The target is the ribosomal silencing factor RsfS from Chloroflexota: MRLDTLELAHLLIETILDKKGSNITLLDIREQALFADYFLICEGENERQLLAMAESIRQDAKEKANLVGGPIEGDPSYGWVLIDFGDLIVHLFSPEKRRYYNLEELWGEAHTVLSMQ

The starting binder is a nanobody (VHH), numbered sequentially along its chain: EVQLVESGGGLVQPGGSLRLSCAASGRISRNTGMAWFRQAPGQEREFVAGINRVIRSALYADSVRGRFTNSRDNSKNTLYLQMNSLRAEDTAVYYCAAVDSREGDFSIDADEYAYWGQGTLVTVSS

A model of the two together, with the target as the first chain:
């Protein structure tokens, strides 16, 4: 059984919360981009937490949604990694890189589906 | 490993147009910064245009601004350079380059690029 993209996003938000991730935003970018439908953006405090969250996200997508995402991309020591699930891209940032790239502002015309601290 | 293959170069008259393509294969992602560089005979490689769609970052060298458009088709893993209003000084070998995917954004500094194509020759001559 395969979840739709919004259901997948909500599943992965639970994974992020279980790993103590924070500052979670789900953006609907379907009207602004052709390469994906949604960004799921969150924050971890350090390199170890970013990697742990990314690994758990890939594992839960496979186990609970039968969906194998792309490899973990980016560099936890740089403070930005992502996982590409096709229509959903999950971004994990350190606090510094979250503020620096500020994807919510850059994609400010996109609809915010969900935002939580 | 990433491989980049440019195509679309050729001979064109001043004022003409060409579209270059860069087909990428291997481990490249949607947030990988990519760029076009060019090298005229006897010159160093010069930045032409860069793009990263996730960061919505795009930049053009002053010499090509308004004439060249850089775009990227992630479904085909292909970067394009649309060149309009070509001039004799645009004659060069054009290279496609990609950063190490772990860094994310493009750079104007050629030394920051891990992967390069073989180049495609563009000649602008009357």
């Amino acid at each position: 059984m395969r979840l739709d993209t919004l259901e997948l996003a909500h599943l992965l938000i639970e994974t992020i919360l279980d790993k103590k991730g924070s500052n979670i935003t789900l953006l609907d970018i379907r009207e602004q981009a052709l390469f994906a439908d949604y960004f799921l953006i969150c924050e971890g405090e350090n390199e170890r937490q970013l990697l742990a969250m990314a690994e758990s996200i890939r594992q839960d997508a496979k186990e609970k949604a039968n969906l194998v995402g792309g490899p973990i991309e980016g560099d936890p020591s740089y403070g930005w990694v992502l996982i590409d699930f096709g229509d959903l891209i999950v971004h994990l940032f350190s606090p510094e890189k979250r503020r620096y790239y500020n994807l919510e502002e850059l994609w400010g015309e996109a609809h915010t589906v969900l935002s939580m601290q | 490993e990433v491989q980049l293959v440019e195509s679309g170069g050729g001979l064109v008259q001043p004022g003409g147009s060409l579209r270059l393509s860069c087909a990428a294969s291997g481990r490249i992602s949607r947030n990988t910064g990519m760029a076009w560089f060019r090298q005229a005979p006897g010159q160093e490689r010069e930045f032409v245009a860069g793009i990263n769609r996730v960061i919505r970052s795009a930049l053009y060298a002053d010499s090509v601004r308004g004439r060249f458009t850089n775009s990227r088709d992630n479904s085909k893993n292909t970067l394009y350079l649309q060149m309009n209003s070509l001039r004799a000084e645009d004659t060069a070998v054009y290279y496609c380059a990609a950063v190490d995917s772990r860094e994310g954004d493009f750079s104007i500094d050629a030394d920051e690029y891990a992967y390069w194509g073989q180049g495609t020759l563009v000649t602008v001559s009357s």

The target site combines strand residues (F39, W80, L82, D84, I89, H91), helix residues (Y101, L103, L106, W107) and loop residues (Q32, L34, F35, G70, P71, E73, G74, D75, G86, E109). All structures and effects on binding here are computed by a model, not measured. Each candidate is built on the best design so far, the incumbent, and compared with it. The first incumbent is the starting binder, which the model cannot place confidently on the target.

## Candidate 1

The edits are A58P in CDR2 and R102K in CDR3, and their predicted effect is a looser hold on the target. Proline restricts the backbone, while lysine keeps arginine's positive charge. Neither design docks reliably, so contacts cannot explain the loss, and the starting binder stays.

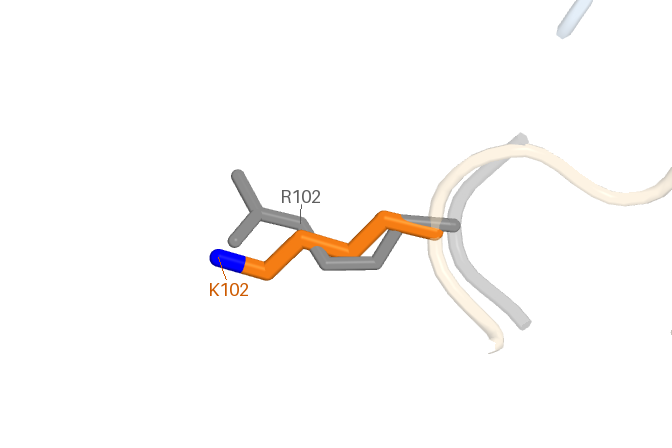
R102K, with the old binder overlaid on the new pose and no target residue near enough to draw; close-ups show old side chains in gray, new ones in orange and target residues in blue. Here and below, any dashes link polar atoms that lie close in one sampled model; the text goes by what most predictions agree on, which may be fewer bonds.

## Candidate 2

Under N31H/V54A/D109P, the interface is predicted to become weaker. The edits add a ring to CDR1, trim a hydrophobic side chain in CDR2 and replace a CDR3 acid with proline. With the pose still uncertain, none can be singled out, and all are dropped.

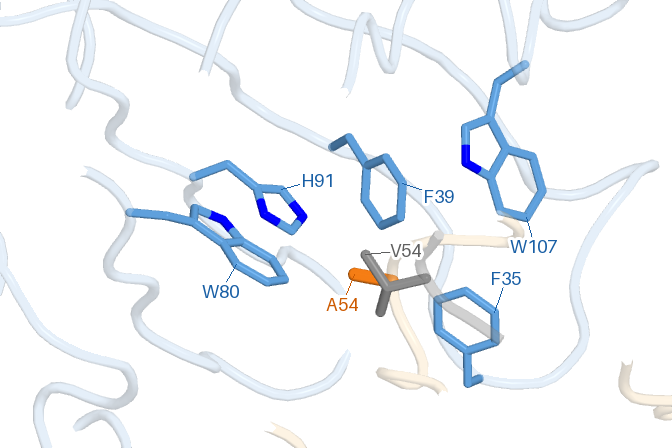
V54A, with target F35, F39, W80, H91 and W107.

## Candidate 3

Once N52H/R102K/A114D is made, the modelled interaction is undermined. CDR2 gains a bulkier polar residue and CDR3 an extra acid. R102K has now appeared in two rejected sets, but without a trustworthy pose or a test on its own, its role is unknown.

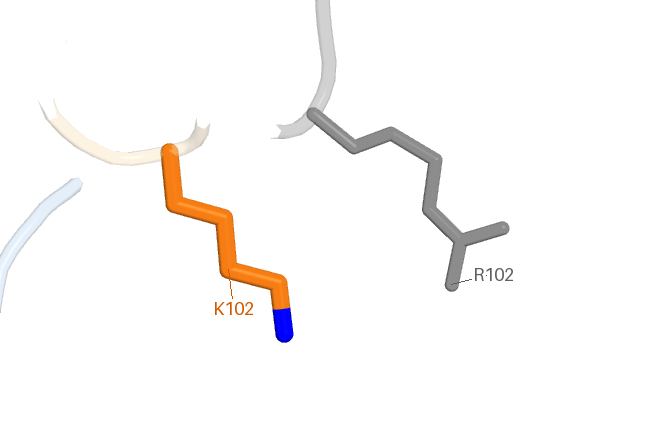
R102K, with the old binder overlaid on the new pose and no target residue in range.

## Candidate 4

Predicted affinity following G104L/S107T/D109P turns out lower. Together the edits give CDR3 more hydrophobic bulk and less backbone freedom. No dependable contacts emerge to separate their effects, and the incumbent is unchanged.

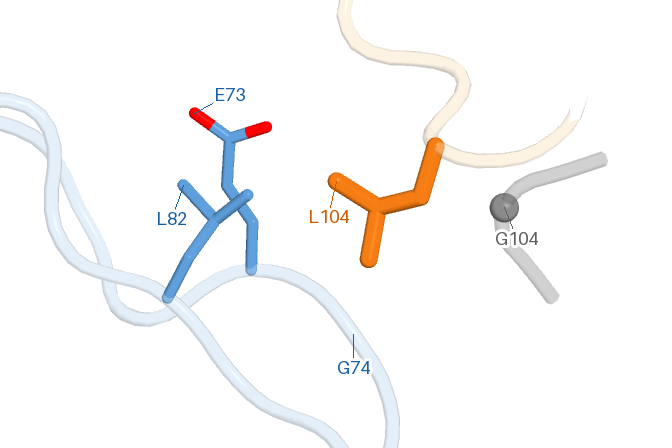
G104L, with target E73, G74 and L82.

## Candidate 5

The R30E/N31V form is expected to grip the target less tightly, and it is set aside. It reverses a CDR1 charge and removes a neighbouring amide that can form hydrogen bonds. An added acid might suit this partly acidic site poorly, though the placement is too uncertain to confirm that.

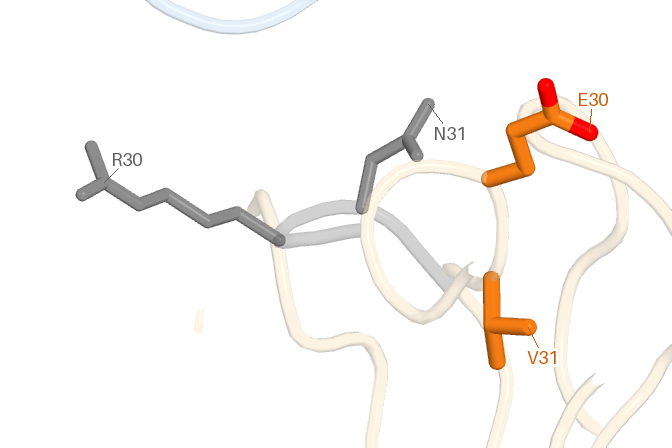
R30E/N31V, with the old binder overlaid on the new pose and no target residue close enough to show.

## Candidate 6

With R53G/I55Y in CDR2, the predicted hold loosens. A long, charged side chain disappears, and a branched aliphatic one becomes aromatic. The model again settles on no binding mode, leaving the cause open and the incumbent in place.

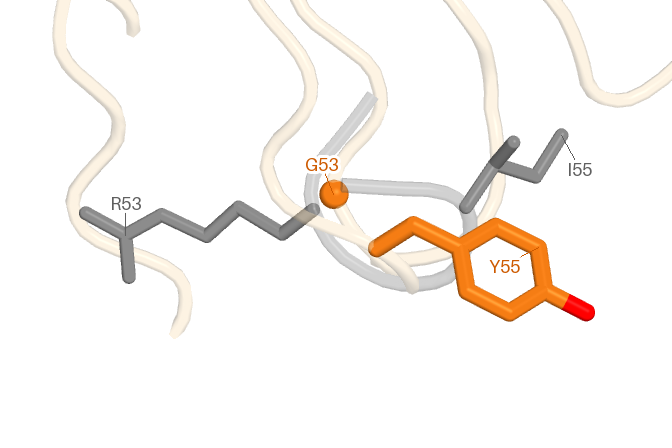
R53G/I55Y, with the old binder overlaid on the new pose and no target residue within drawing distance.

## Candidate 7

Under S29E alone, the computed interface becomes weaker, so the serine stays. The loss belongs to this one CDR1 edit, which swaps a small hydroxyl for a longer acid. Repulsion from the target's acids is plausible, but remains a guess without a reliable pose.

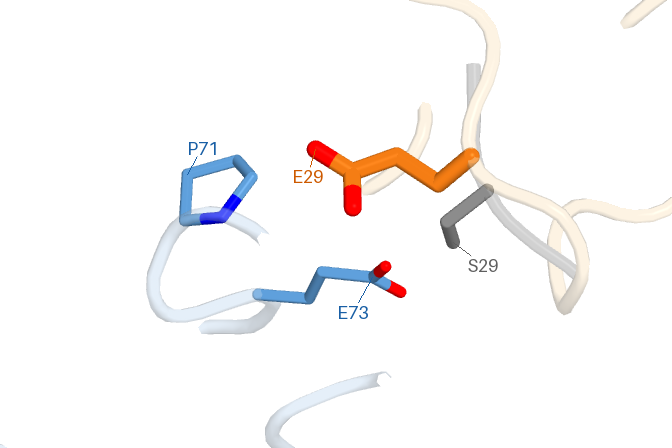
S29E, with target P71 and E73.

## Candidate 8

Once N31R is made, the predicted interaction suffers. Here CDR1 gains a positive charge, so simply opposing the target's acids does not appear to be enough. The docking stays ambiguous, and the binder keeps N31.

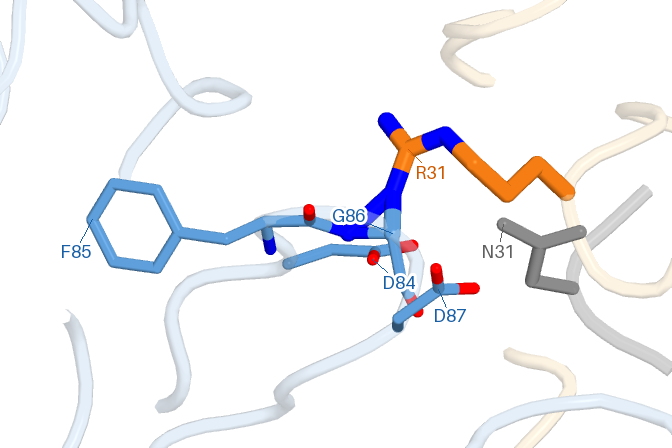
N31R, with the old binder overlaid on the new pose and target D84, F85, G86 and D87 drawn.

## Candidate 9

Modelled affinity following N31H/R56G comes out lower. Histidine replaces the CDR1 amide, while glycine removes a charge from CDR2 and makes its backbone more flexible. No credible contacts account for the result, and neither edit is kept.

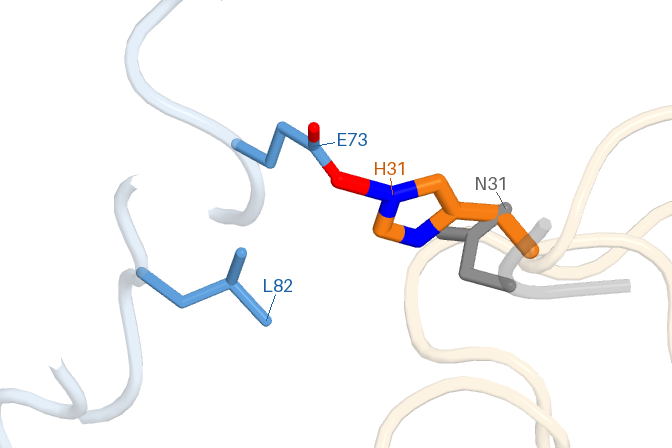
N31H, with the old binder overlaid on the new pose and target E73 and L82 drawn.

## Candidate 10

The R56Y/R102T form is predicted to grip less tightly. It replaces arginines in CDR2 and CDR3 with neutral residues, giving up possible partners for target acids. That explanation is tentative because the pose is unresolved, and the incumbent stands.

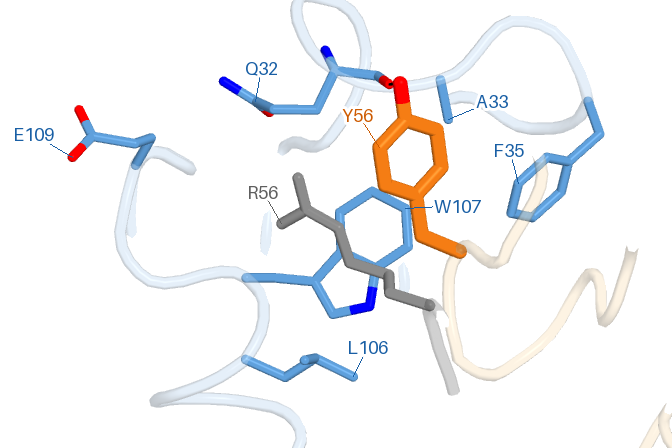
R56Y, with target Q32, A33, F35, L106, W107 and E109.

## Candidate 11

The edit is S101T in CDR3, and the computed hold is looser. Threonine keeps the hydroxyl but adds a methyl branch beside the backbone. Neither form is placed well enough to show why that matters, and the serine is retained.

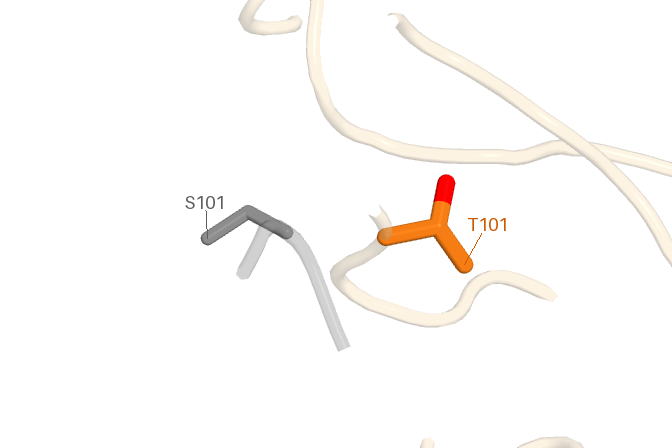
S101T, with the old binder overlaid on the new pose and no target residue nearby.

## Candidate 12

Under N31Y/I55Y/S101H, the interface is expected to weaken. Each CDR receives an aromatic ring, yet the extra surface brings no convincing pose. The individual effects cannot be separated, and the starting binder remains the incumbent.

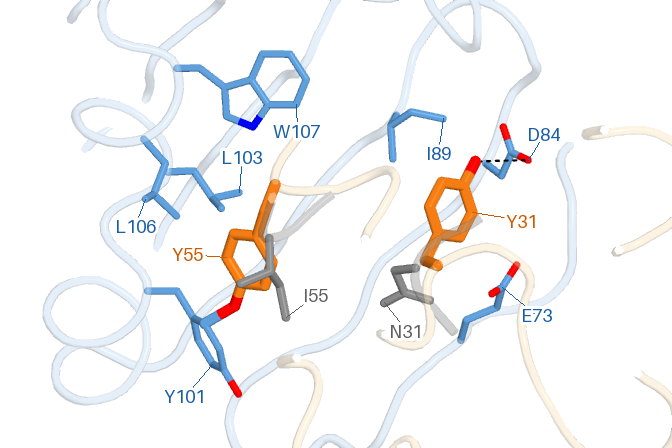
N31Y and I55Y, with target E73, D84, I89, Y101, L103, L106 and W107.

## Candidate 13

Once G104L is made alone, the predicted interaction is greatly strengthened, and this design becomes the incumbent. The binder now has a confident pose, with its L104 resting against target E73, G74, W80 and L82.

Glycine has no side chain to offer this patch. Leucine can cover the hydrophobic surfaces of W80 and L82, and probably anchors CDR3 by doing so. Candidate 4 carried the same edit, which suggests that S107T, D109P or both cancel its benefit. A useful edit can be hidden by its companions.

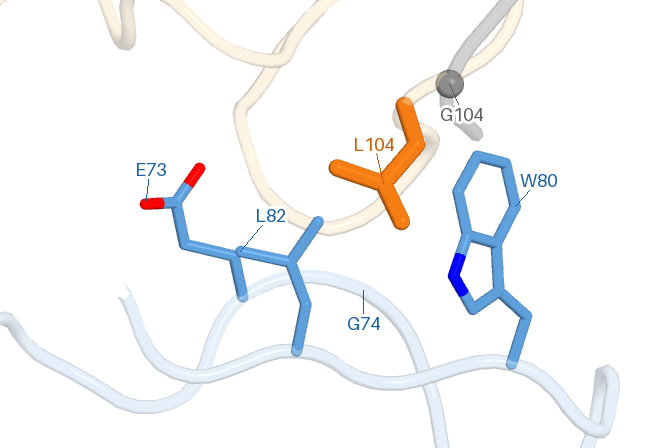
G104L, with target E73, G74, W80 and L82.

## Candidate 14

Predicted affinity following V54I/E103F turns out higher, and both edits join G104L in the incumbent. In CDR2, V54 touches target F39 and W80 and makes a backbone hydrogen bond to W107. I54 keeps these contacts and also reaches target H91 and L103.

Isoleucine's extra carbon plausibly fills this largely hydrophobic pocket better. Binder position 103, in CDR3, has no consistent target contact as either glutamate or phenylalanine. The contacts therefore point to V54I, but an indirect contribution from E103F cannot be excluded.

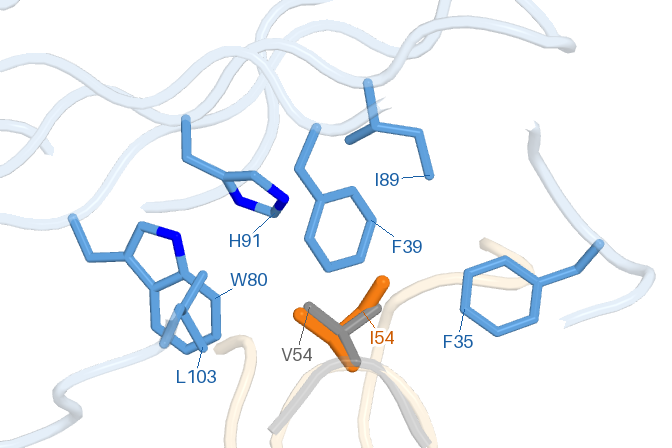
V54I, with target F35, F39, W80, I89, H91 and L103.

## Candidate 15

The I54K/L104P/D105E form is predicted to grip the target far less tightly. The confident pose is lost, and the incumbent from candidate 14 stays.

Each edit disturbs an existing contact. Lysine puts a charge where the binder's I54 nestles among target F39, W80, H91 and L103. Proline shortens and constrains the residue that covers target W80 and L82. Glutamate lengthens the binder's D105, which hydrogen-bonds to target Y101. Damage to the hydrophobic anchors is a likely cause, although no edit is isolated.

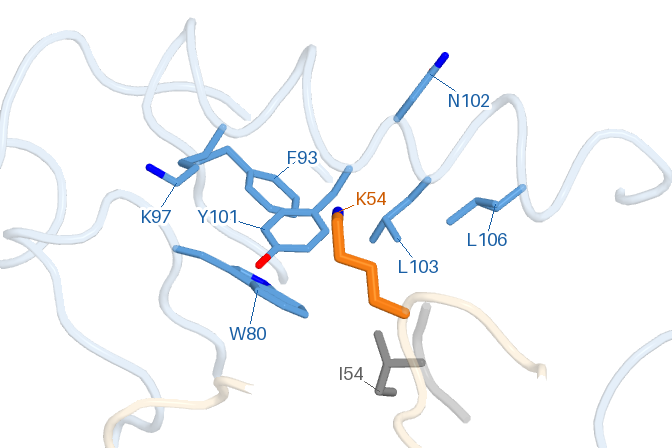
I54K, with the variant overlaid on the earlier design's pose and target W80, F93, K97, Y101, N102, L103 and L106 drawn.

## Candidate 16

With S29R/V99K/L104F, the modelled hold is tighter, and all three edits are carried forward. In CDR1, S29 hydrogen-bonds to target E73, whereas R29 forms a salt bridge with it and lies against both E73 and P71. In CDR3, F104 meets the same target E73, G74, W80 and L82 as leucine, now with a broad aromatic face. Binder position 99 makes no lasting contact before or after.

Elsewhere, the binder's I55 gains packing against target L106, while hydrogen bonds from binder N31 to target E73 and from binder D105 to target Y101 disappear. Charge pairing and fuller packing may outweigh those losses, but the gain belongs to the set as a whole.

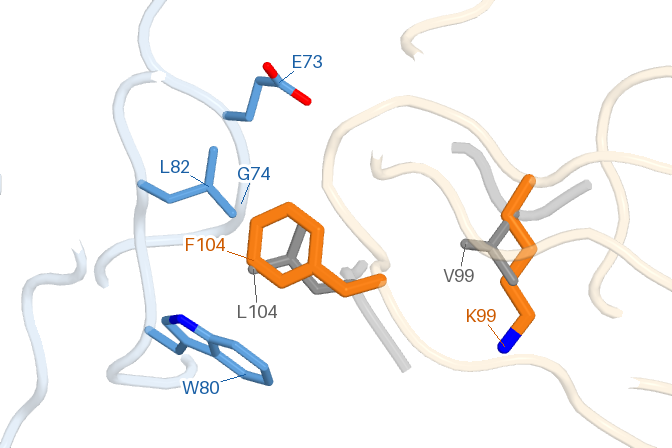
L104F and V99K, with target E73, G74, W80 and L82.

## What the target asks of a binder

Candidate 16 is the best design overall, with a confident interface and far better predicted binding than the start. It carries S29R/V54I/V99K/E103F/G104F: EVQLVESGGGLVQPGGSLRLSCAASGRIRRNTGMAWFRQAPGQEREFVAGINRIIRSALYADSVRGRFTNSRDNSKNTLYLQMNSLRAEDTAVYYCAAKDSRFFDFSIDADEYAYWGQGTLVTVSS

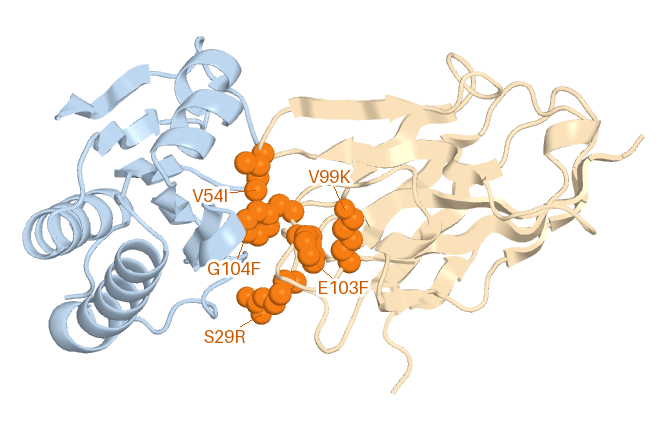
The final complex, with the target in pale blue, the binder in pale orange and side chains that differ from the start as orange spheres.

The predictions favor hydrophobic coverage around target W80. Binder position 104 has the clearest evidence, and suits leucine or phenylalanine against W80 and L82. From CDR2, aliphatic I54 meets target W80, H91 and L103 and keeps its backbone bond to W107, while I55 covers W80, Y101 and L106.

Around this core, the model favors arginines paired with acids: binder R29 with target E73, R30 with D84, and R56 with E109. R30 also hydrogen-bonds to the target backbone at F35 and G86, while R56 bonds to that of L106 and leans on W107. The binder's small, polar N31 touches target L82 and bonds to D84, and its S101 pairs backbone to backbone with target G74. Binder R53 and framework N74 complete the interface at target F35, with N74 also touching L34. The binder's K99 and F103 have no demonstrated role.

The predictions argue against glycine at binder position 104 and, less directly, against proline there or a charge at 54. They also discourage S29E, N31R, S101T and the removal of interface arginines, though those comparisons involve uncertain poses and so offer weaker guidance.